# Editing a nanobody against a Sphingopyxis Rap1a domain protein

The starting design is a 120-residue nanobody modelled against a Rap1a immunity protein domain-containing protein from Sphingopyxis.

Target: MSVAAFLARAASVERLGPLALATPQGHRLKSEVIAAGKRYKARIDAQRKAGRKTTSCPPETGTLTPDQWLAHLRSYPAAARRSVSINTAFDALMKKRYPCPA

Starting design: ELQLVESGGGLVQAGGSLTVSCAASGRTSDIVAIGWSRQAPGKERELVAGIIGKDRKVYADTVKGRFTISRDNAKNTLYLQMNSLKPEDTAMYYCAAALTWNLFVDPLYWGQGTQVTVSG

In silico complex, binder last:
């Protein structure tokens, strides 16, 4: 799913805040973010198993609000949003939020 | 953990009124949004009414002007006052609560539901 597609679908439920998850569309969107997070975690774990420096250094338990997620997606220029996947956007957000020590 | 228990459902005549209640226990201080959903046979669950944050209320268009959501924070109880009931309001009514806004870990919590049946 592209950033553009995610933002277009999110517009229909955004007013509901956390209760968006009580709607089918909100549930599907959360599932997409969870899938992106699982892919990110797998990449970090694989890097650690290989003894490689990880691309980001997340805490054991992190927090991410819908507002933080959507603000990050909206930070992409409109022209780029169709070309960026939410997987790529998630990785970029984790790198921004959880940089590794130098 | 958070527990939600609905009560107050029953059989009511069209045009009548009914109040359903949701008693919350456990992690109630972590609730950031709470509301009512309903599911009629053969239909998807729909959000009927909710309270987001301190006091921002939302309603489905199908119930605006007829239903009123409220809560008593001292009793950790959510209410839905249903007036001018129609047969189309017949459904299982579920209390739903969201804890913190963490997309990774915080699920919606659901009660078991209370049946509301509106006869013509």

Nothing here is measured in a lab: structures and outcomes are all computed predictions. Numbering is sequential along each chain, and residues belong to the binder unless marked as the target's.

CDR3 lies along a target loop, where N102 and L103 hydrogen-bond to the backbone and F104 meets target L64 and F90. CDR1, CDR2 and the framework cover a largely nonpolar helical patch around target L16, P18, L19 and A22.

## A33V, L103Y, F104W and P107Y

With these edits, predicted binding comes out far weaker than for the starting design. The variant cannot be placed reliably. All four side chains grow, so crowding is plausible, but no single edit can be blamed.

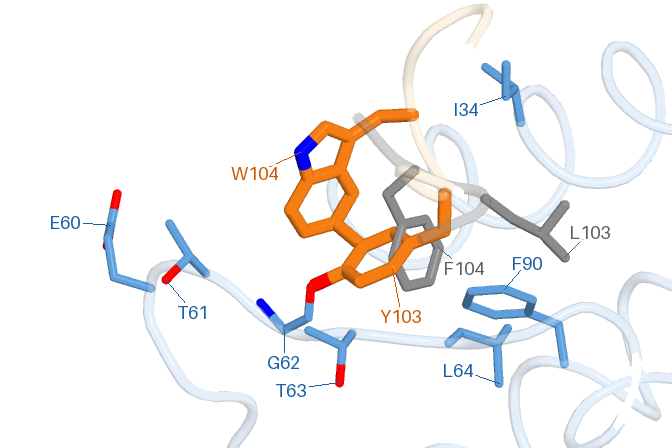
L103Y and F104W overlaid on the earlier pose near target L64 and F90, with old side chains gray, new ones orange and target residues blue. These views use one predicted model apiece and draw its polar contacts as dashes; the discussion ignores those that don't recur across predictions.

## N102D, L103F and P107D

Applied to the starting design, these edits favor predicted binding and are carried forward. F103 keeps leucine's contacts with target L64, T65, P66 and W69 and also reaches target K30 and V33, suggesting that the ring fills this site better. D102 hydrogen-bonds to the target backbone at L64 rather than G62, while position 107 stays peripheral. Their separate contributions are unresolved.

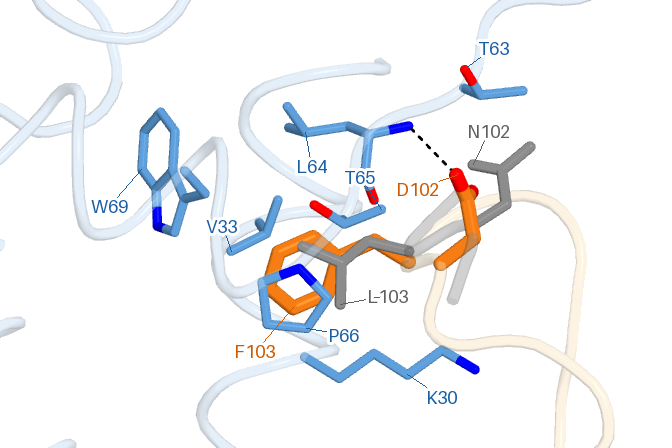
L103F and N102D beside target K30, V33, L64 and W69.

## G35I, G50Q, V58I and F103E

Per the model, this set probably lowers affinity greatly relative to the best design so far. No dependable complex emerges. Glutamate would put a charge in the largely nonpolar site of F103, and replacing both glycines may crowd target L19.

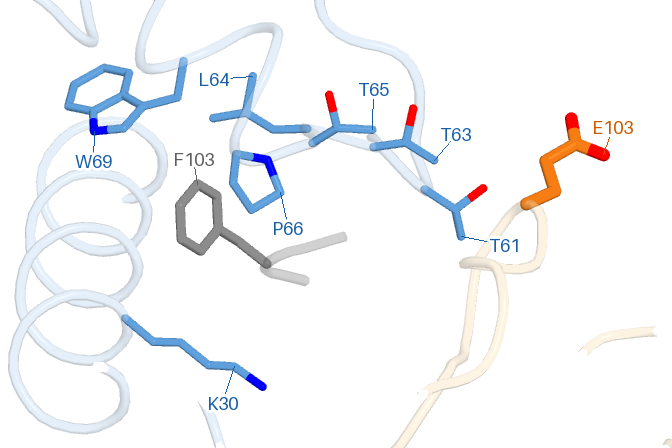
F103E overlaid on the earlier pose near target K30, L64 and W69.

## W101T, D102V and D107Y

Predicted affinity for this variant goes down sharply. W101 spans target G17, P18 and P66, whereas threonine reaches only the target's P18. Valine cannot make the side-chain hydrogen bond to target L64. A new contact between Y107 and target L21 apparently fails to offset these losses.

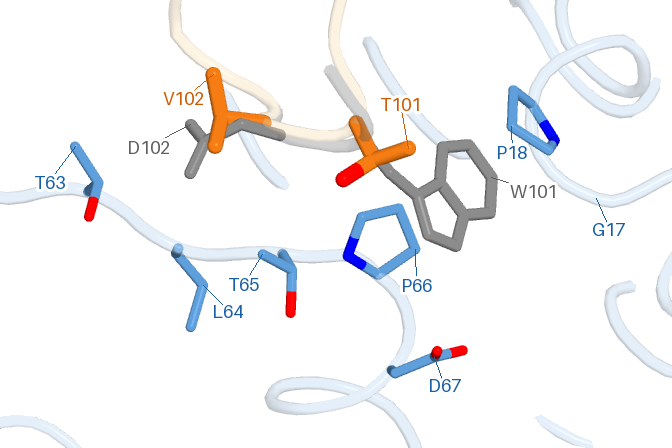
W101T and D102V with target G17, P18, L64 and P66.

## I52V, V58I, F104L and D107N

These edits within the binding region disfavor predicted binding. L104 touches target T63 and L64 but loses phenylalanine's reach to target I34 and F90, and V52 only grazes target L16. The shorter side chains probably leave nonpolar surface uncovered. Position 58 keeps its contact, and N107 has no steady partner.

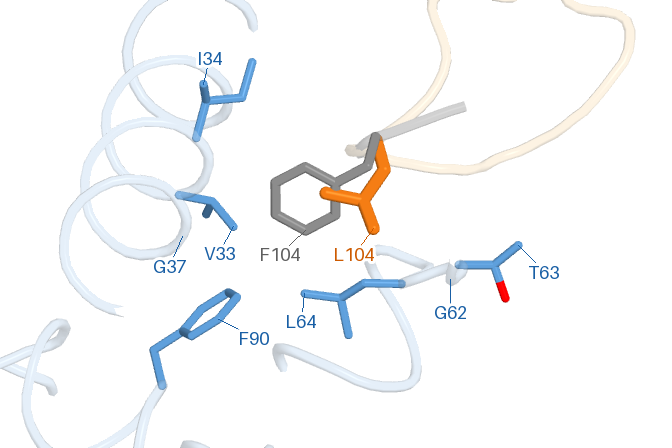
F104L among target I34, T63, L64 and F90.

## V32I

In the modelled complex, this variant binds more favorably than the best design so far, and the edit is kept. Both side chains rest against target P18, where the extra carbon may improve the fit. W101 also gains a hydrogen bond to target D67, so the benefit could be partly indirect.

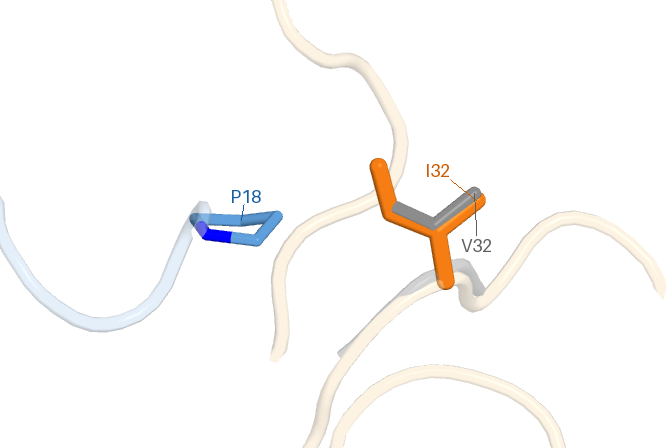
V32I beside target P18.

## G35L

With G35L, predicted binding comes out about equal to the best design so far, and the edit is not kept. Glycine only skims target L19, while leucine contacts both target L19 and A22. However, A33 and L47 lose their hold on target L19, so packing seems mainly to be redistributed.

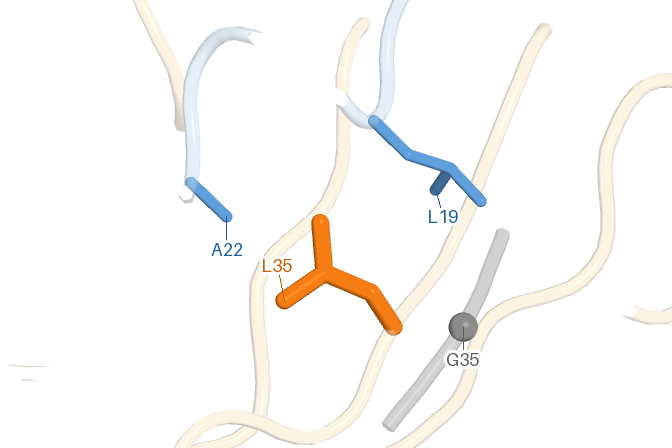
G35L with target L19 and A22.

## G35D, G50E, I52L and F104H

Applied to the best design so far, these edits strongly disfavor predicted binding. The variant's placement is uncertain. Two acids near target L19 would be costly to bury, and histidine is a more polar partner than phenylalanine for target I34, L64 and F90.

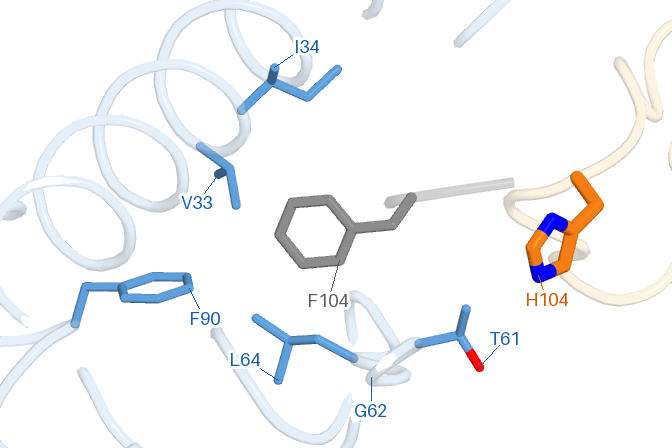
F104H overlaid on the earlier pose near target I34, L64 and F90.

## I52Y, D102I, F103Y and D106W

Per the model, this combination probably causes a large drop in affinity. With no reliable structure, the cause is speculative: isoleucine removes the hydrogen-bonding side chain at 102, and three enlarged residues may not fit. Both variants containing Y103 fare badly, though neither isolates it.

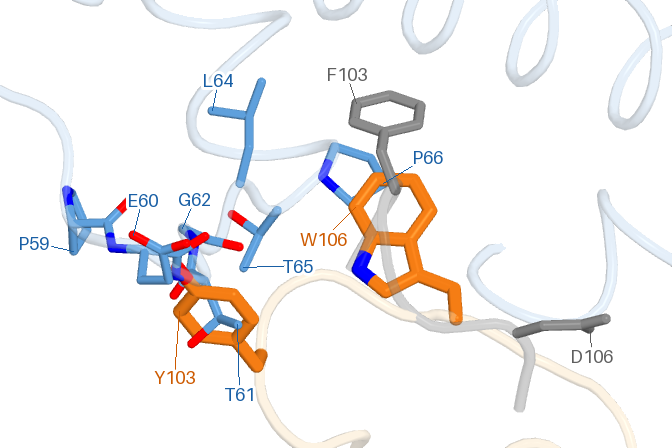
F103Y and D106W overlaid on the earlier pose near target G62, L64 and P66.

## A33L, D102Y and L108F

Predicted affinity for this variant falls steeply, and no trustworthy arrangement is found. A33 already sits against target P18 and L19, D102 against the target loop, and L108 against target L21 and A22. These sites may have little room for added bulk.

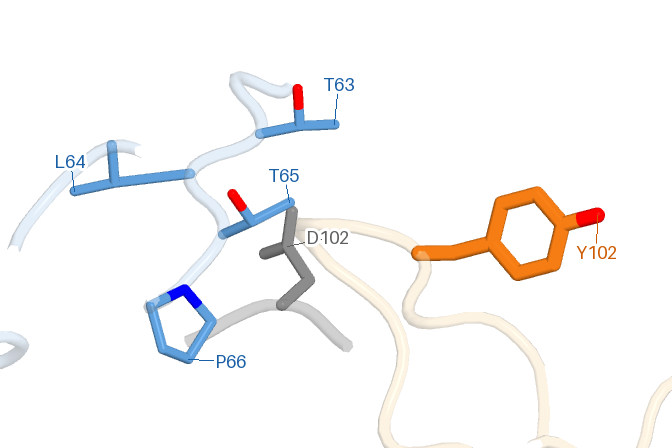
D102Y overlaid on the earlier pose beside target T63, L64 and T65.

## I34M, V58I, W101Y and V105G

These edits in the binding loops strongly favor predicted binding, and all are carried forward. Where valine only brushes target K30, G105 forms a backbone hydrogen bond to it, perhaps because glycine permits more backbone conformations. Y101 still covers target G17, P18 and P66, despite losing the hydrogen bond to target D67. M34 and I58 keep their predecessors' contacts. No edit can be credited alone.

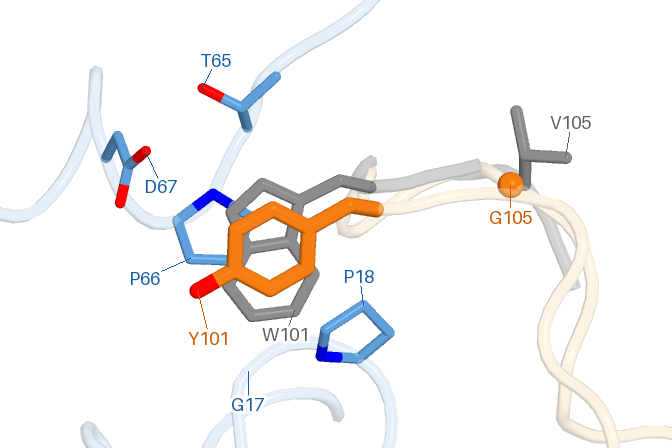
W101Y and V105G, with target G17, P18, P66 and D67.

## I58R

In the modelled complex, this variant binds about as favorably as the best design so far, so I58 stays. Arginine retains contact with target L16 and hydrogen-bonds to the backbone of target R15, but R56 loses its equivalent bond. That exchange, with two positive charges brought close, may explain the lack of gain.

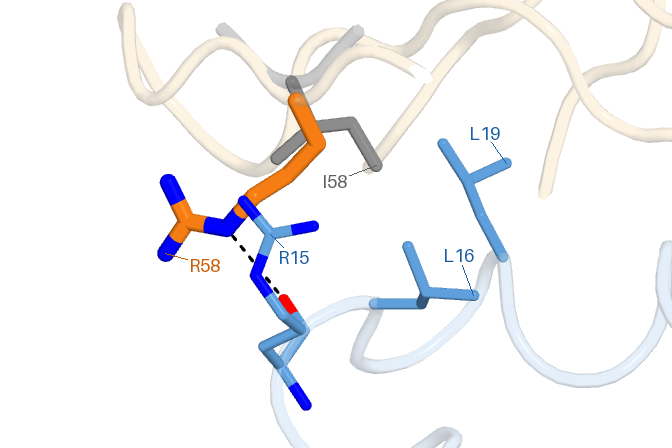
I58R beside target R15, L16 and L19.

## D106Y

With D106Y, predicted binding comes out far weaker than for the best design so far. Aspartate makes little contact, whereas tyrosine lies against target P18, L21 and P66. Meanwhile, Y101 loses target G17 and P18. The new ring appears to compete with Y101, gaining contacts at a neighbor's expense.

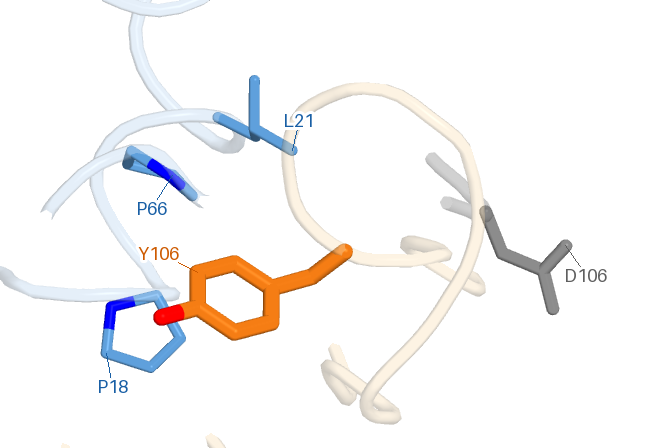
D106Y near target P18, L21 and P66, with the old binder overlaid on the new pose.

## G50A, Y101T and F103H

Per the model, these edits probably reduce affinity severely. The complex is too uncertain to read new contacts. Threonine would cover less of the target's P18 and P66 than tyrosine, and histidine would bring polarity beside target V33 and W69.

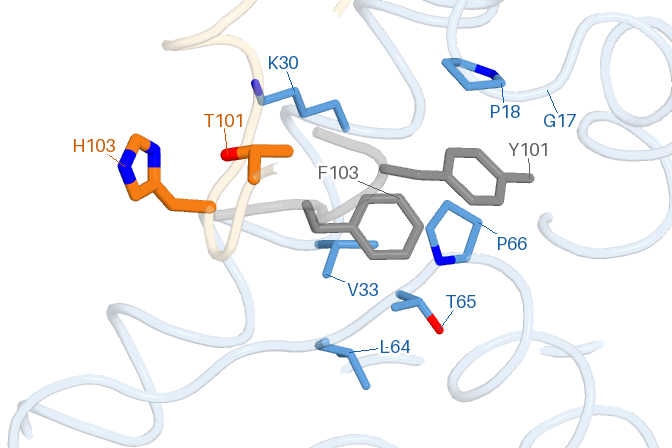
F103H and Y101T overlaid on the earlier pose near target P18, V33 and P66.

## I58V, Y101W, D102N and F103L

Predicted affinity goes down for this variant, which restores four starting residues. L103 loses the contact with target K30, while V58 and N102 keep the existing partners. W101 regains its hydrogen bond to target D67, without rescuing the result. Poorer filling at 103 is plausible, but the contacts explain the decline only partly.

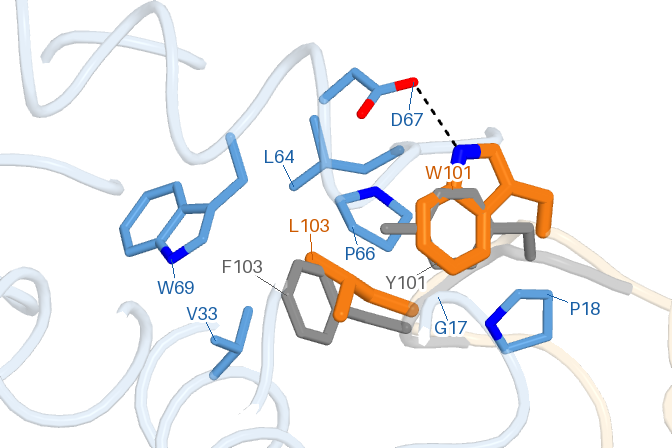
F103L and Y101W with target P18, V33, D67 and W69.

## I32D, Y101T and F103L

These edits within the binding region heavily disfavor predicted binding. D32 scarcely reaches target P18, T101 gives up the ring's coverage of target G17, P18 and P66, and L103 loses target K30 and V33. The preceding variant also carries L103 and suffers less, suggesting that uncovering target P18 adds to the damage.

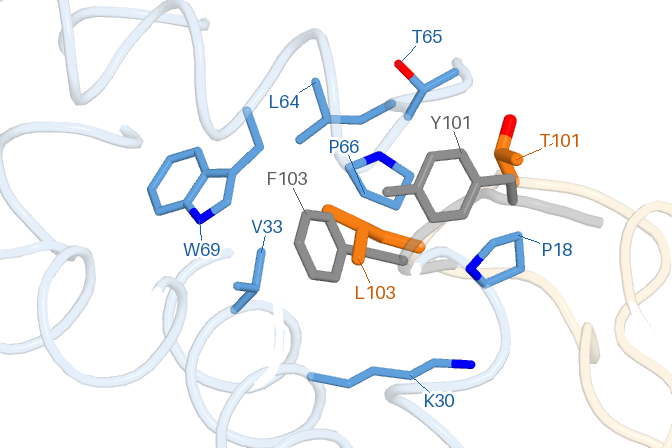
F103L and Y101T with target P18, K30, V33 and P66.

## I52V, I58F and F104D

In the modelled complex, this variant binds much less favorably than the best design so far. D104 loses the nonpolar contacts with target I34, L64 and F90, and the hydrogen bonds made by D102 and G105 disappear. V52 loosens from target L16, although F58 adds target L19. The pattern suggests that F104 helps hold neighboring CDR3 residues in place.

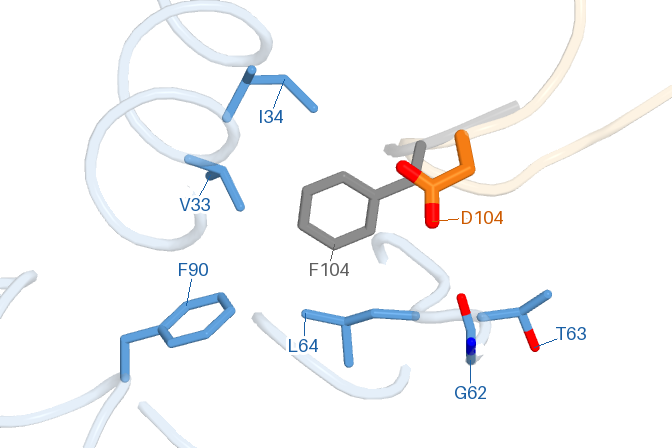
F104D among target I34, G62, T63, L64 and F90.

## The resulting design and what the target favors

The best design overall carries V32I, I34M, V58I, W101Y, N102D, L103F, V105G and P107D. It is predicted to bind far better than the start, with a confidently modelled interface.

Final design: ELQLVESGGGLVQAGGSLTVSCAASGRTSDIIAMGWSRQAPGKERELVAGIIGKDRKIYADTVKGRFTISRDNAKNTLYLQMNSLKPEDTAMYYCAAALTYDFFGDDLYWGQGTQVTVSG

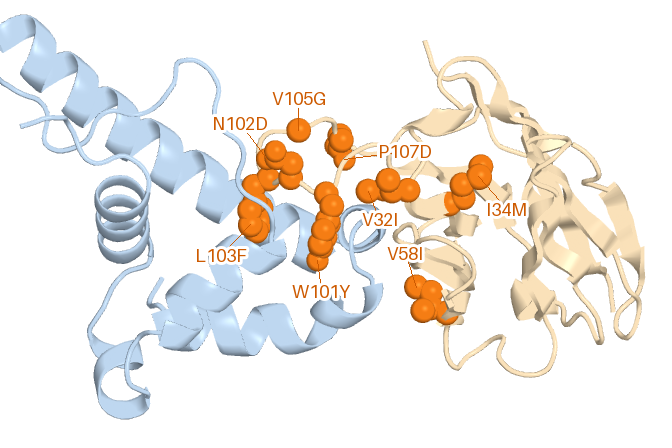
The final complex, with the target pale blue, the binder pale orange and side chains that differ from the start as orange spheres.

The predictions favor three aromatic residues in CDR3: Y101 across target G17, P18 and P66, F103 among target K30, V33, L64 and W69, and F104 against target I34, L64 and F90. Hydrogen bonds accompany them, linking a small polar side chain at 102 and the backbone of 103 to target L64, and the G105 backbone to target K30. Most of these preferences are inferred from combined edits.

On the helical patch, the predictions favor nonpolar cover: I32 and a small A33 at target P18, I52 and I58 at target L16, and L47, L108 and W110 at target A22. Only V32I is shown to help on its own. Leucine at 35 and arginine at 58 are tolerated without gain.

The predictions disfavor sets that put small or polar residues at 101, 103 or 104 in place of these rings, place acids against nonpolar target surface, or enlarge several close-fitting side chains at once. They also argue against tyrosine at 106, where it appears to displace Y101.